The starting design is a nanobody that sits with its CDR2 and CDR3 loops against TsaE, a tRNA threonylcarbamoyladenosine biosynthesis protein from Alphaproteobacteria. None of these binders has been made or assayed, and all structures and outcomes are computed.

Target sequence: MYQLLKKKLDLDQLNILANDIALNSNCGDLLLLKGELGAGKTSFCRFFINSMYEKYSLPKPKIIRSPSFPILINYKIKNFEIFHYDFYRLKNVNELRELNIFENIQKNITLIEWPEIILRYKNITNYYLLNFKIINLKLRQIEIFHNNKAKLQDVYR

Starting nanobody: QVQLVETGGGLVQPGGSLKLSCAASGSTISKSNMGWYRQAPGKQRELVATMYSNGRTKSEDSVKGRFTISRDNAKNTVYLQMNSLKPEDTAVYYCNAQPSLLNPIQYWGQGTQVTVSS

A model of the two together, with the target as the first chain:
């Protein structure tokens, strides 16, 4: 894993970070978001999704909910989708397998909250890992890694 | 290469106003996080105001309500409107560009002197 960022951010700065990542995101990107409840994972996903709609000059969705109950909510952007997963309620690997996540990764952008169960798969490559940590009521520490060294150069272009 | 050139500094009386300009070349400011910093003699450079790439702005507490950052994308220029100036605002003011919070690379201008004195 190659570290791209480690920073303490408030909510406004998290919005800007999500926008910066969205501007550099392409189909095939997989973002795995780790952290405890309330650490900012869903807020990041809302900011990211809204930023992607702005990037393509589309009106933002009226509601961006946590997908913890339905496990998946997807958002259509012209010729691709953003798949927003939350695996908090998944109990075992068989449930993960039934979701067919890997079939559409290359064509779309995929956000996964609570990704620990998918990290057990041996063939996961080319993903961001975002670690969210609560510092205090206003601040979160965000660490960003990528498992492909070539992505480090793409981010710094 | 990205270049930032500050103008608009000068001598002004307490309570007065100045508008600083930062003209950018070699990069588009509308896609960068832009900042104004200041450095008083013998002190560390400090952030004064920020314009993020998404257009949101923030003024630091020491200047909140008095200083406003703005931009003109057609002129590729960022401004700092400084009102109700105080002697403690005396400093060299620097423009800063950071293309992304994810990328640590930053660009700095040469600075412009602001002096607030009666």
């Amino acid at each position: 894993m190659y570290q791209l960022l480690k920073k303490k951010l408030d909510l406004d700065q998290l919005n800007i970070l999500a926008n910066d990542i969205a501007l550099n995101s392409n189909c095939g990107d997989l973002l795995l978001l780790k952290g405890e409840l309330g650490a900012g994972k869903t807020s990041f996903c809302r900011f990211f999704i809204n930023s992607m709609y702005e990037k393509y000059s589309l009106p933002k969705p009226k509601i961006i909910r946590s997908p913890s109950f339905p496990i998946l909510i997807n958002y259509k952007i012209k010729n691709f989708e953003i798949f927003h997963y939350d695996f908090y309620r998944l109990k075992n690997v068989n449930e993960l397998r039934e979701l067919n996540i890997f079939e559409n990764i290359q064509k779309n952008i995929t956000l996964i909250e609570w990704p620990e169960i998918i990290l057990r798969y041996k063939n996961i490559t080319n993903y961001y890992l975002l670690n969210f940590k609560i510092i205090n009521l206003k601040l979160r520490q965000i660490e960003i890694f990528h498992n492909n060294k070539a992505k480090l150069q793409d981010v710094y272009r | 290469q990205v270049q930032l050139v500050e103008t608009g500094g000068g001598l002004v009386q307490p309570g007065g106003s100045l508008k600083l300009s930062c003209a950018a070349s070699g990069s588009t400011i509308s896609k960068s996080n832009m900042g104004w910093y200041r450095q008083a003699p013998g002190k560390q450079r400090e952030l004064v105001a920020t314009m993020y790439s998404n257009g949101r702005t923030k003024s630091e507490d020491s200047v909140k309500g008095r200083f406003t950052i703005s931009r003109d994308n057609a002129k590729n220029t960022v401004y700092l409107q400084m009102n109700s100036l105080k002697p403690e605002d005396t400093a060299v003011y620097y423009c800063n560009a950071q293309p992304s919070l994810l990328n640590p690379i930053q660009y700095w201008g040469q600075g412009t002197q602001v002096t607030v004195s009666s």

Numbering runs sequentially along each chain and follows no antibody scheme. In CDR2, binder Y52 and N54 rest on I16 of a target helix, while binder R56 forms a salt bridge with target D12. In CDR3, L101 also touches target I16 and makes a backbone hydrogen bond to target D20. Binder L102 lies against the hydrophobic target residues L5, I21 and V155, and binder N103 and P104 meet target Y156. Every mutation is in the binder and is made on the baseline, the best design so far.

Trial 1, L101H+L102F, replaces the leucines that touch target I16 and D20, and L5, I21 and V155, respectively. The pair is predicted to be deleterious. No reliable pose emerges, perhaps because flat rings fit poorly where branched aliphatic side chains lay.

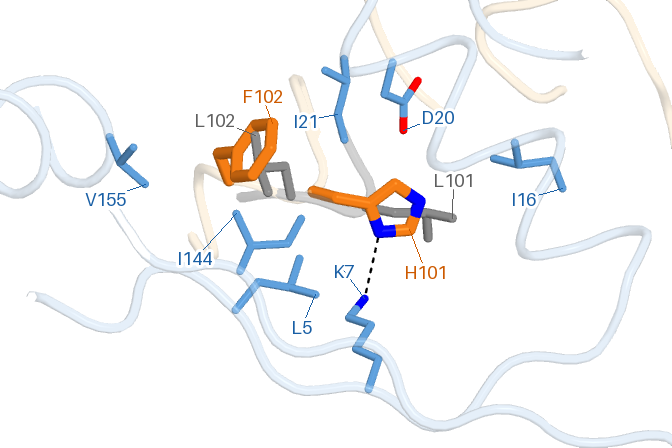
L101H and L102F near target L5, I16, D20 and I21, with old side chains in gray, new ones in orange and target residues in blue. These views use one predicted model apiece and draw its polar contacts as dashes; a bond that most other predictions lack is treated as absent in the text.

Trial 2, N54G+L102F, removes the side chain resting on target I16 and changes the leucine against L5, I21 and V155. The predicted effect is deleterious, and the binder cannot be placed with confidence. Phenylalanine at 102 is common to both trials, which casts suspicion on its bulk without isolating it.

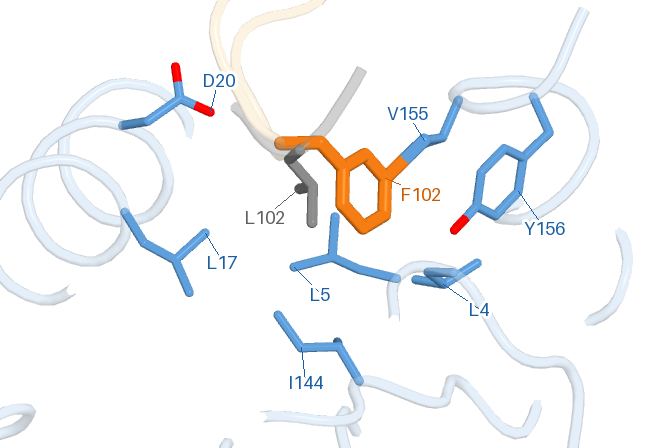
L102F near target L4, L5, L17, V155 and Y156.

Trial 3, N103S+P104Y, changes both residues that meet target Y156. It is predicted to be beneficial and becomes the baseline. S103 keeps the Y156 contact and adds a backbone hydrogen bond to target K7. Y104 lies on target L5, K7 and R157 and hydrogen-bonds to the K6 backbone. Elsewhere, binder K58 gains a salt bridge with target D10, Y52 reaches target D12, and the L101 backbone bonds to target K7. Tyrosine's larger surface and the release of proline's backbone constraint may both help.

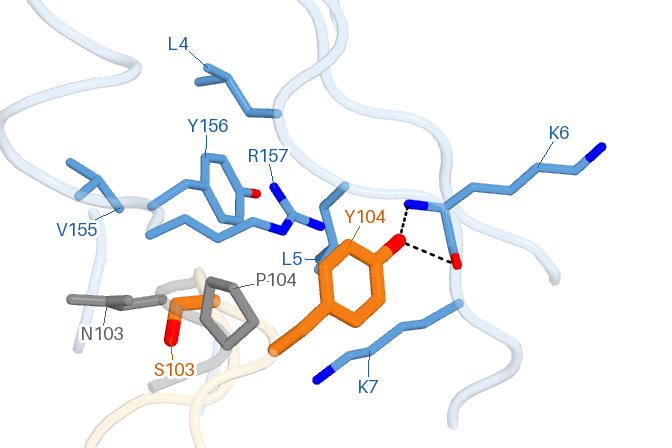
N103S and P104Y near target L5, K6, K7, Y156 and R157.

Trial 4, R56Y+P99K+Q106H, alters the arginine paired with target D12 and two CDR3 residues with no stable target contact. The set is predicted to be beneficial and is carried forward. Y56 hydrogen-bonds to target D10 and covers D12 and I16, while K99 and H106 make no lasting contact. Tyrosine plausibly suits this mixed surface by offering both a ring and a hydroxyl, though its share of the gain is not isolated.

The pose also shifts. Binder Y52 leaves target D12 for a hydrogen bond with Q13, L102 reaches target L4, and L101 loses its bond to target K7. Binder S100 now rests on target D20 without hydrogen-bonding to it. In this baseline, binder S103, Y104 and I105 gather around the target's terminal R157.

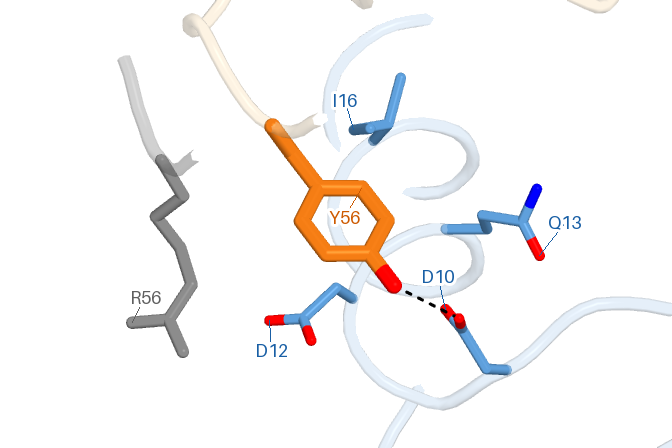
R56Y near target D10, D12, Q13 and I16.

Trial 5, Y52F+N54Q+Y104W, involves the tyrosine bonded to target Q13, the asparagine on I16 and the tyrosine on R157. The combination is predicted to be deleterious. F52 still touches target Q13 and I16 but has no hydroxyl for the hydrogen bond. Q54 adds a bond to target N19, and W104 trades R157 for L152 and a backbone bond with Y156. The new contacts apparently do not repay those lost.

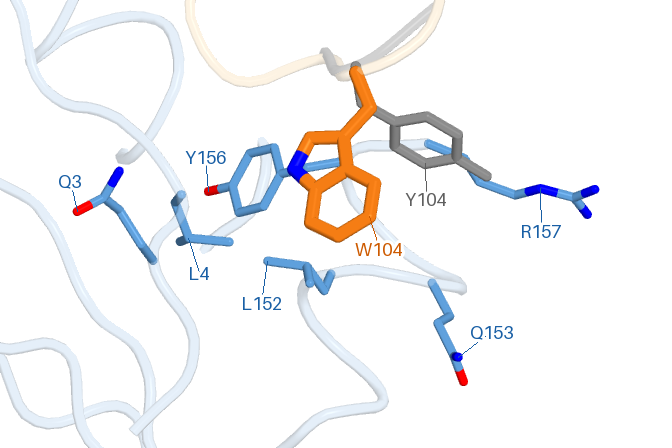
Y104W near target L4, L152, Y156 and R157.

In trial 6, Y56M+L101Y, the outgoing tyrosine spans target D10, D12 and I16, and the outgoing leucine lies on I16 and L17 with its backbone bonded to D20. The prediction is strongly deleterious, with no dependable pose. Methionine cannot reproduce the hydroxyl's bond to D10, and a ring at 101 may crowd the helix.

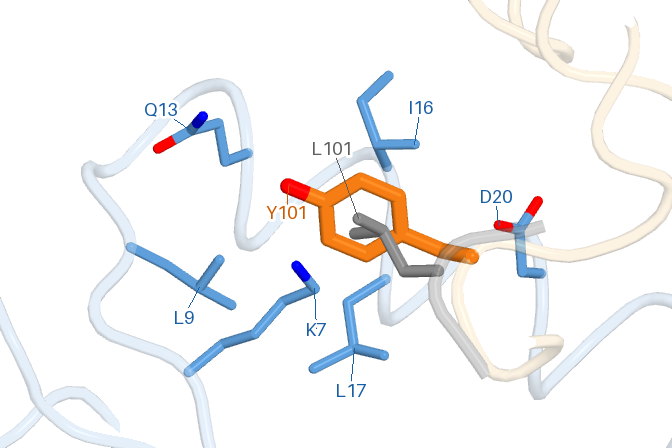
L101Y near target K7, I16, L17 and D20.

Trial 7, Y56S+L101M+S103Y, changes the same two anchors along with the serine bonded to the target R157 backbone. It is predicted to be strongly deleterious, and the placement is uncertain. Serine is probably too short to stand in for Y56. Methionine keeps position 101 hydrophobic but lacks leucine's branched shape, and tyrosine may be too large for 103.

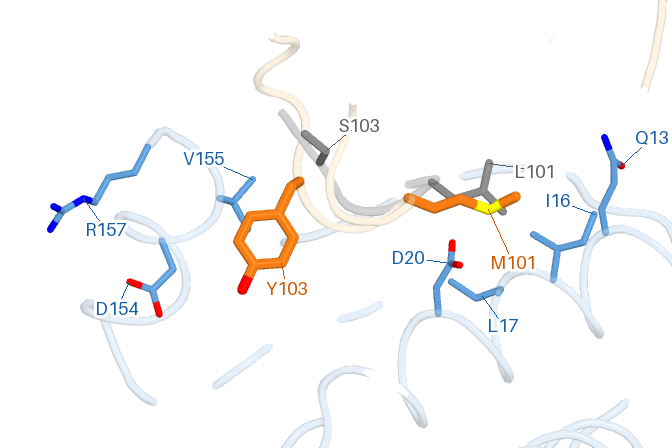
L101M and S103Y near target I16, L17, D20, V155 and R157.

Trial 8, Y56R+L102Y+S103Q, replaces the tyrosine over target D10, D12 and I16, the serine bonded to R157, and the leucine now surrounded by L4, L5, L17, I21 and Y156. A strongly deleterious effect is predicted, without a trustworthy pose. One possible cause is that tyrosine brings extra bulk and a polar group into a largely hydrophobic pocket.

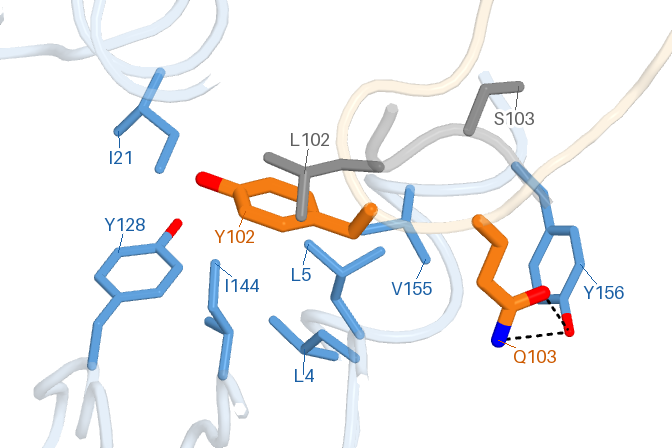
L102Y and S103Q near target L4, L5, I21, V155 and Y156.

Trial 9, S100N+L101H, changes the two neighbors that engage target D20, of which the leucine also covers I16 and L17. This pair is predicted to be strongly deleterious. The model finds no convincing arrangement, possibly because polar histidine is a poor partner for those aliphatic target residues.

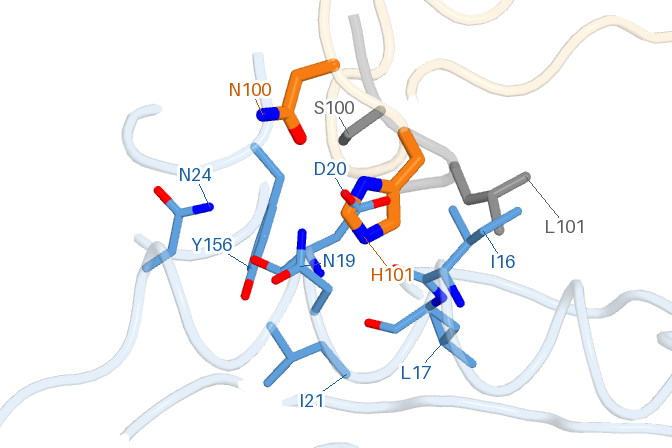
S100N and L101H laid onto the baseline pose, near target I16, L17 and D20.

Trial 10, L102I+Y104F, makes conservative changes to the leucine in the target's hydrophobic pocket and the tyrosine on R157. The outcome is predicted to be deleterious. I102 touches only target L5 and V155, giving up L4, L17, I21 and Y156. F104 leaves R157 for target L4, L152, V155 and Y156, with a backbone bond to V155. Isoleucine branches closer to the backbone than leucine does, so the pocket may be selecting for shape as well as hydrophobicity.

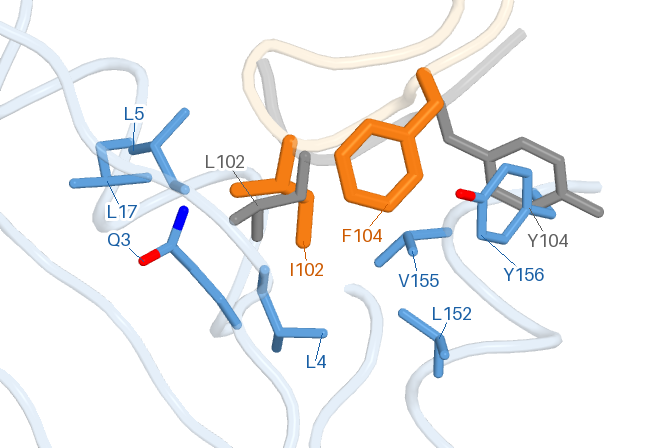
L102I and Y104F near target L4, L5, L17, L152, V155 and Y156.

Trial 11, Y56I+Y104G, replaces one tyrosine on target D10, D12 and I16 and another on R157. It is predicted to be deleterious. I56 only grazes target D12 and N15, G104 holds no stable contact, and binder I105 loses R157 as well. The smaller residues probably leave too little surface engaged on both sides of the interface.

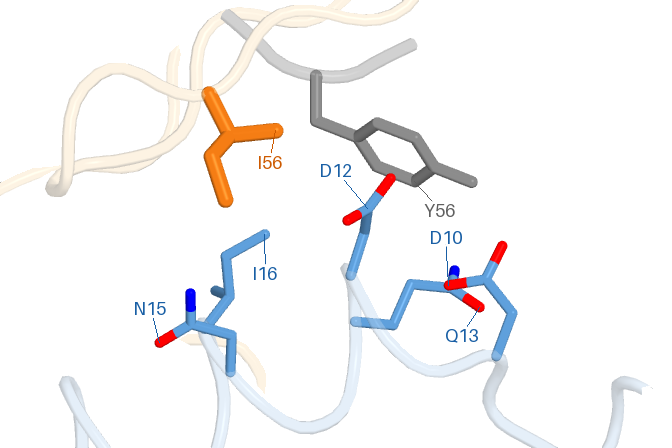
Y56I near target D10, D12, N15 and I16.

Trial 12, L101H+I105N, exchanges the leucine on target I16 and L17 and the isoleucine on R157 for polar residues. The predicted result is strongly deleterious, and no pose is well supported. Histidine at 101 has now accompanied a lost pose with three different partners, which suggests that it is itself poorly tolerated.

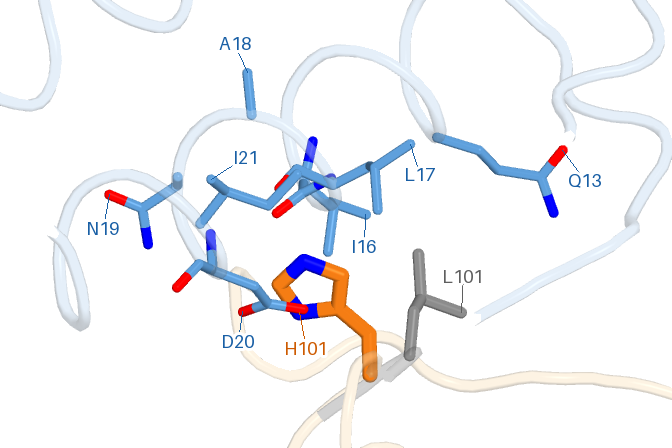
L101H laid onto the baseline pose, near target I16, L17 and D20.

Trial 13, N54I+S103V+I105R, changes the asparagine on target I16 and two residues that hold R157. These mutations are predicted to be deleterious. I54 touches target I16 and N19, but V103 merely brushes V155, and R105 hardly reaches V155 or R157. The pose shifts so that binder N33, S100 and L101 gain contacts with target D20, while Y52 loses Q13 and Y56 its bond to D10. Valine lacks serine's hydroxyl and arginine may be repelled by target R157, either of which could loosen the loop.

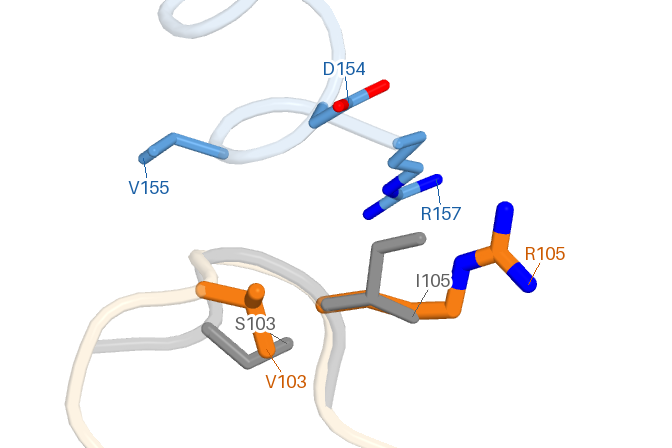
S103V and I105R near target D154, V155 and R157, with the old binder laid onto the new pose.

Trial 14, Y56R+Y104P, returns the tyrosine on target D10, D12 and I16 and the one on R157 to their starting identities. The reversion is predicted to be strongly deleterious. R56 regains its salt bridge with target D12, and P104 its contact with Y156. However, binder L102 exchanges target L4 and Y156 for V155, and I105 loses R157. This supports the joint value of the two tyrosines, whose broader contacts seem to outweigh a single charge pair.

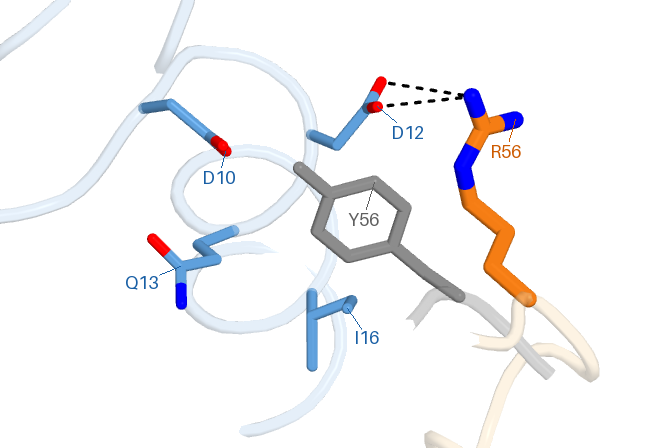
Y56R near target D10, D12, Q13 and I16.

Trial 15, Y52N+S103L+I105M, alters the tyrosine on target Q13 and I16, the serine bonded to the R157 backbone and the isoleucine against R157. It is predicted to be strongly deleterious and yields no credible pose. Losing a ring in CDR2 and a hydroxyl in CDR3 may weaken both loops' hold at once.

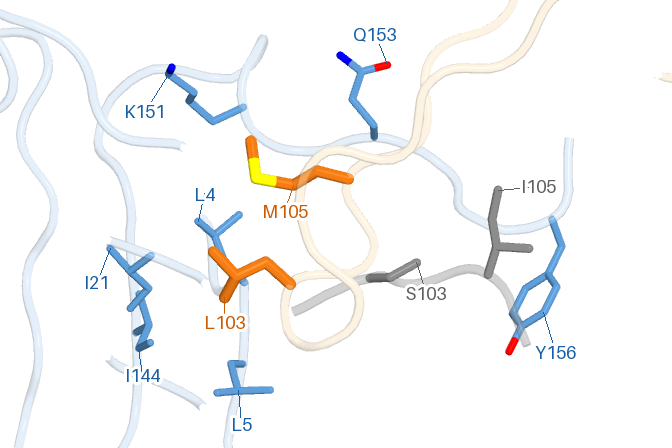
S103L and I105M near target L4, L5, Q153 and Y156.

Trial 16, I29V+S32Y, changes two CDR1 residues that have no stable contact with the target. The pair is predicted to be beneficial and is kept. Neither new residue makes a lasting contact either, although binder Y104 gains a backbone-to-backbone hydrogen bond with target Y156. An indirect effect on CDR3 is possible, but the contacts do not establish the cause.

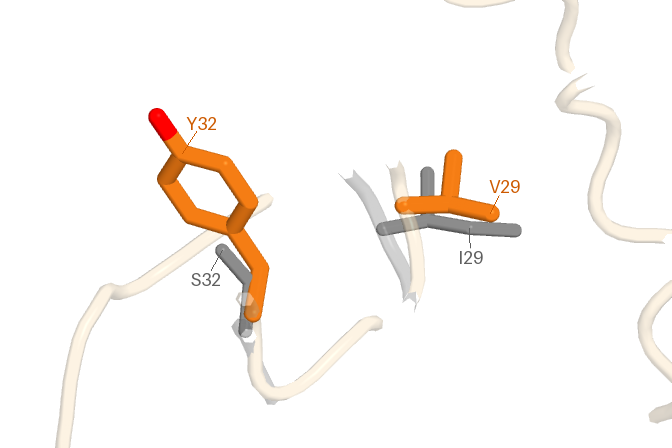
I29V and S32Y, with no target residue close enough to be drawn.

The best design overall carries I29V+S32Y+R56Y+P99K+N103S+P104Y+Q106H. It is predicted to be far better than the start, and its interface is modelled with moderate confidence.

Final nanobody: QVQLVETGGGLVQPGGSLKLSCAASGSTVSKYNMGWYRQAPGKQRELVATMYSNGYTKSEDSVKGRFTISRDNAKNTVYLQMNSLKPEDTAVYYCNAQKSLLSYIHYWGQGTQVTVSS

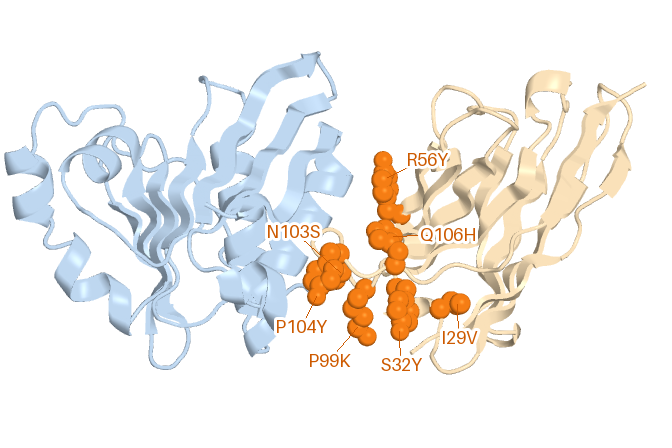
The final complex, with the target in pale blue, the binder in pale orange and side chains that differ from the start as orange spheres.

The predictions favor a binder built around two leucines: L101 on target K7, I16 and L17, with its backbone bonded to D20, and L102 in the pocket of target L4, L5, L17, I21 and Y156. In CDR2, they favor tyrosines at 52 and 56, which cover target I16 and hydrogen-bond to Q13 and D10, respectively, supported by binder K58 pairing with D10. At the target's C terminus, they favor a small hydrogen-bonding serine at 103, tyrosine at 104 and hydrophobic isoleucine at 105, all engaging R157.

The changes to avoid are rings, polar groups or differently shaped aliphatic chains at 101 and 102, larger residues at 103, polar or positive ones at 105, and loss of the interface tyrosines. Because every trial combines mutations, these preferences are inferred from recurring patterns and remain less certain for any single position.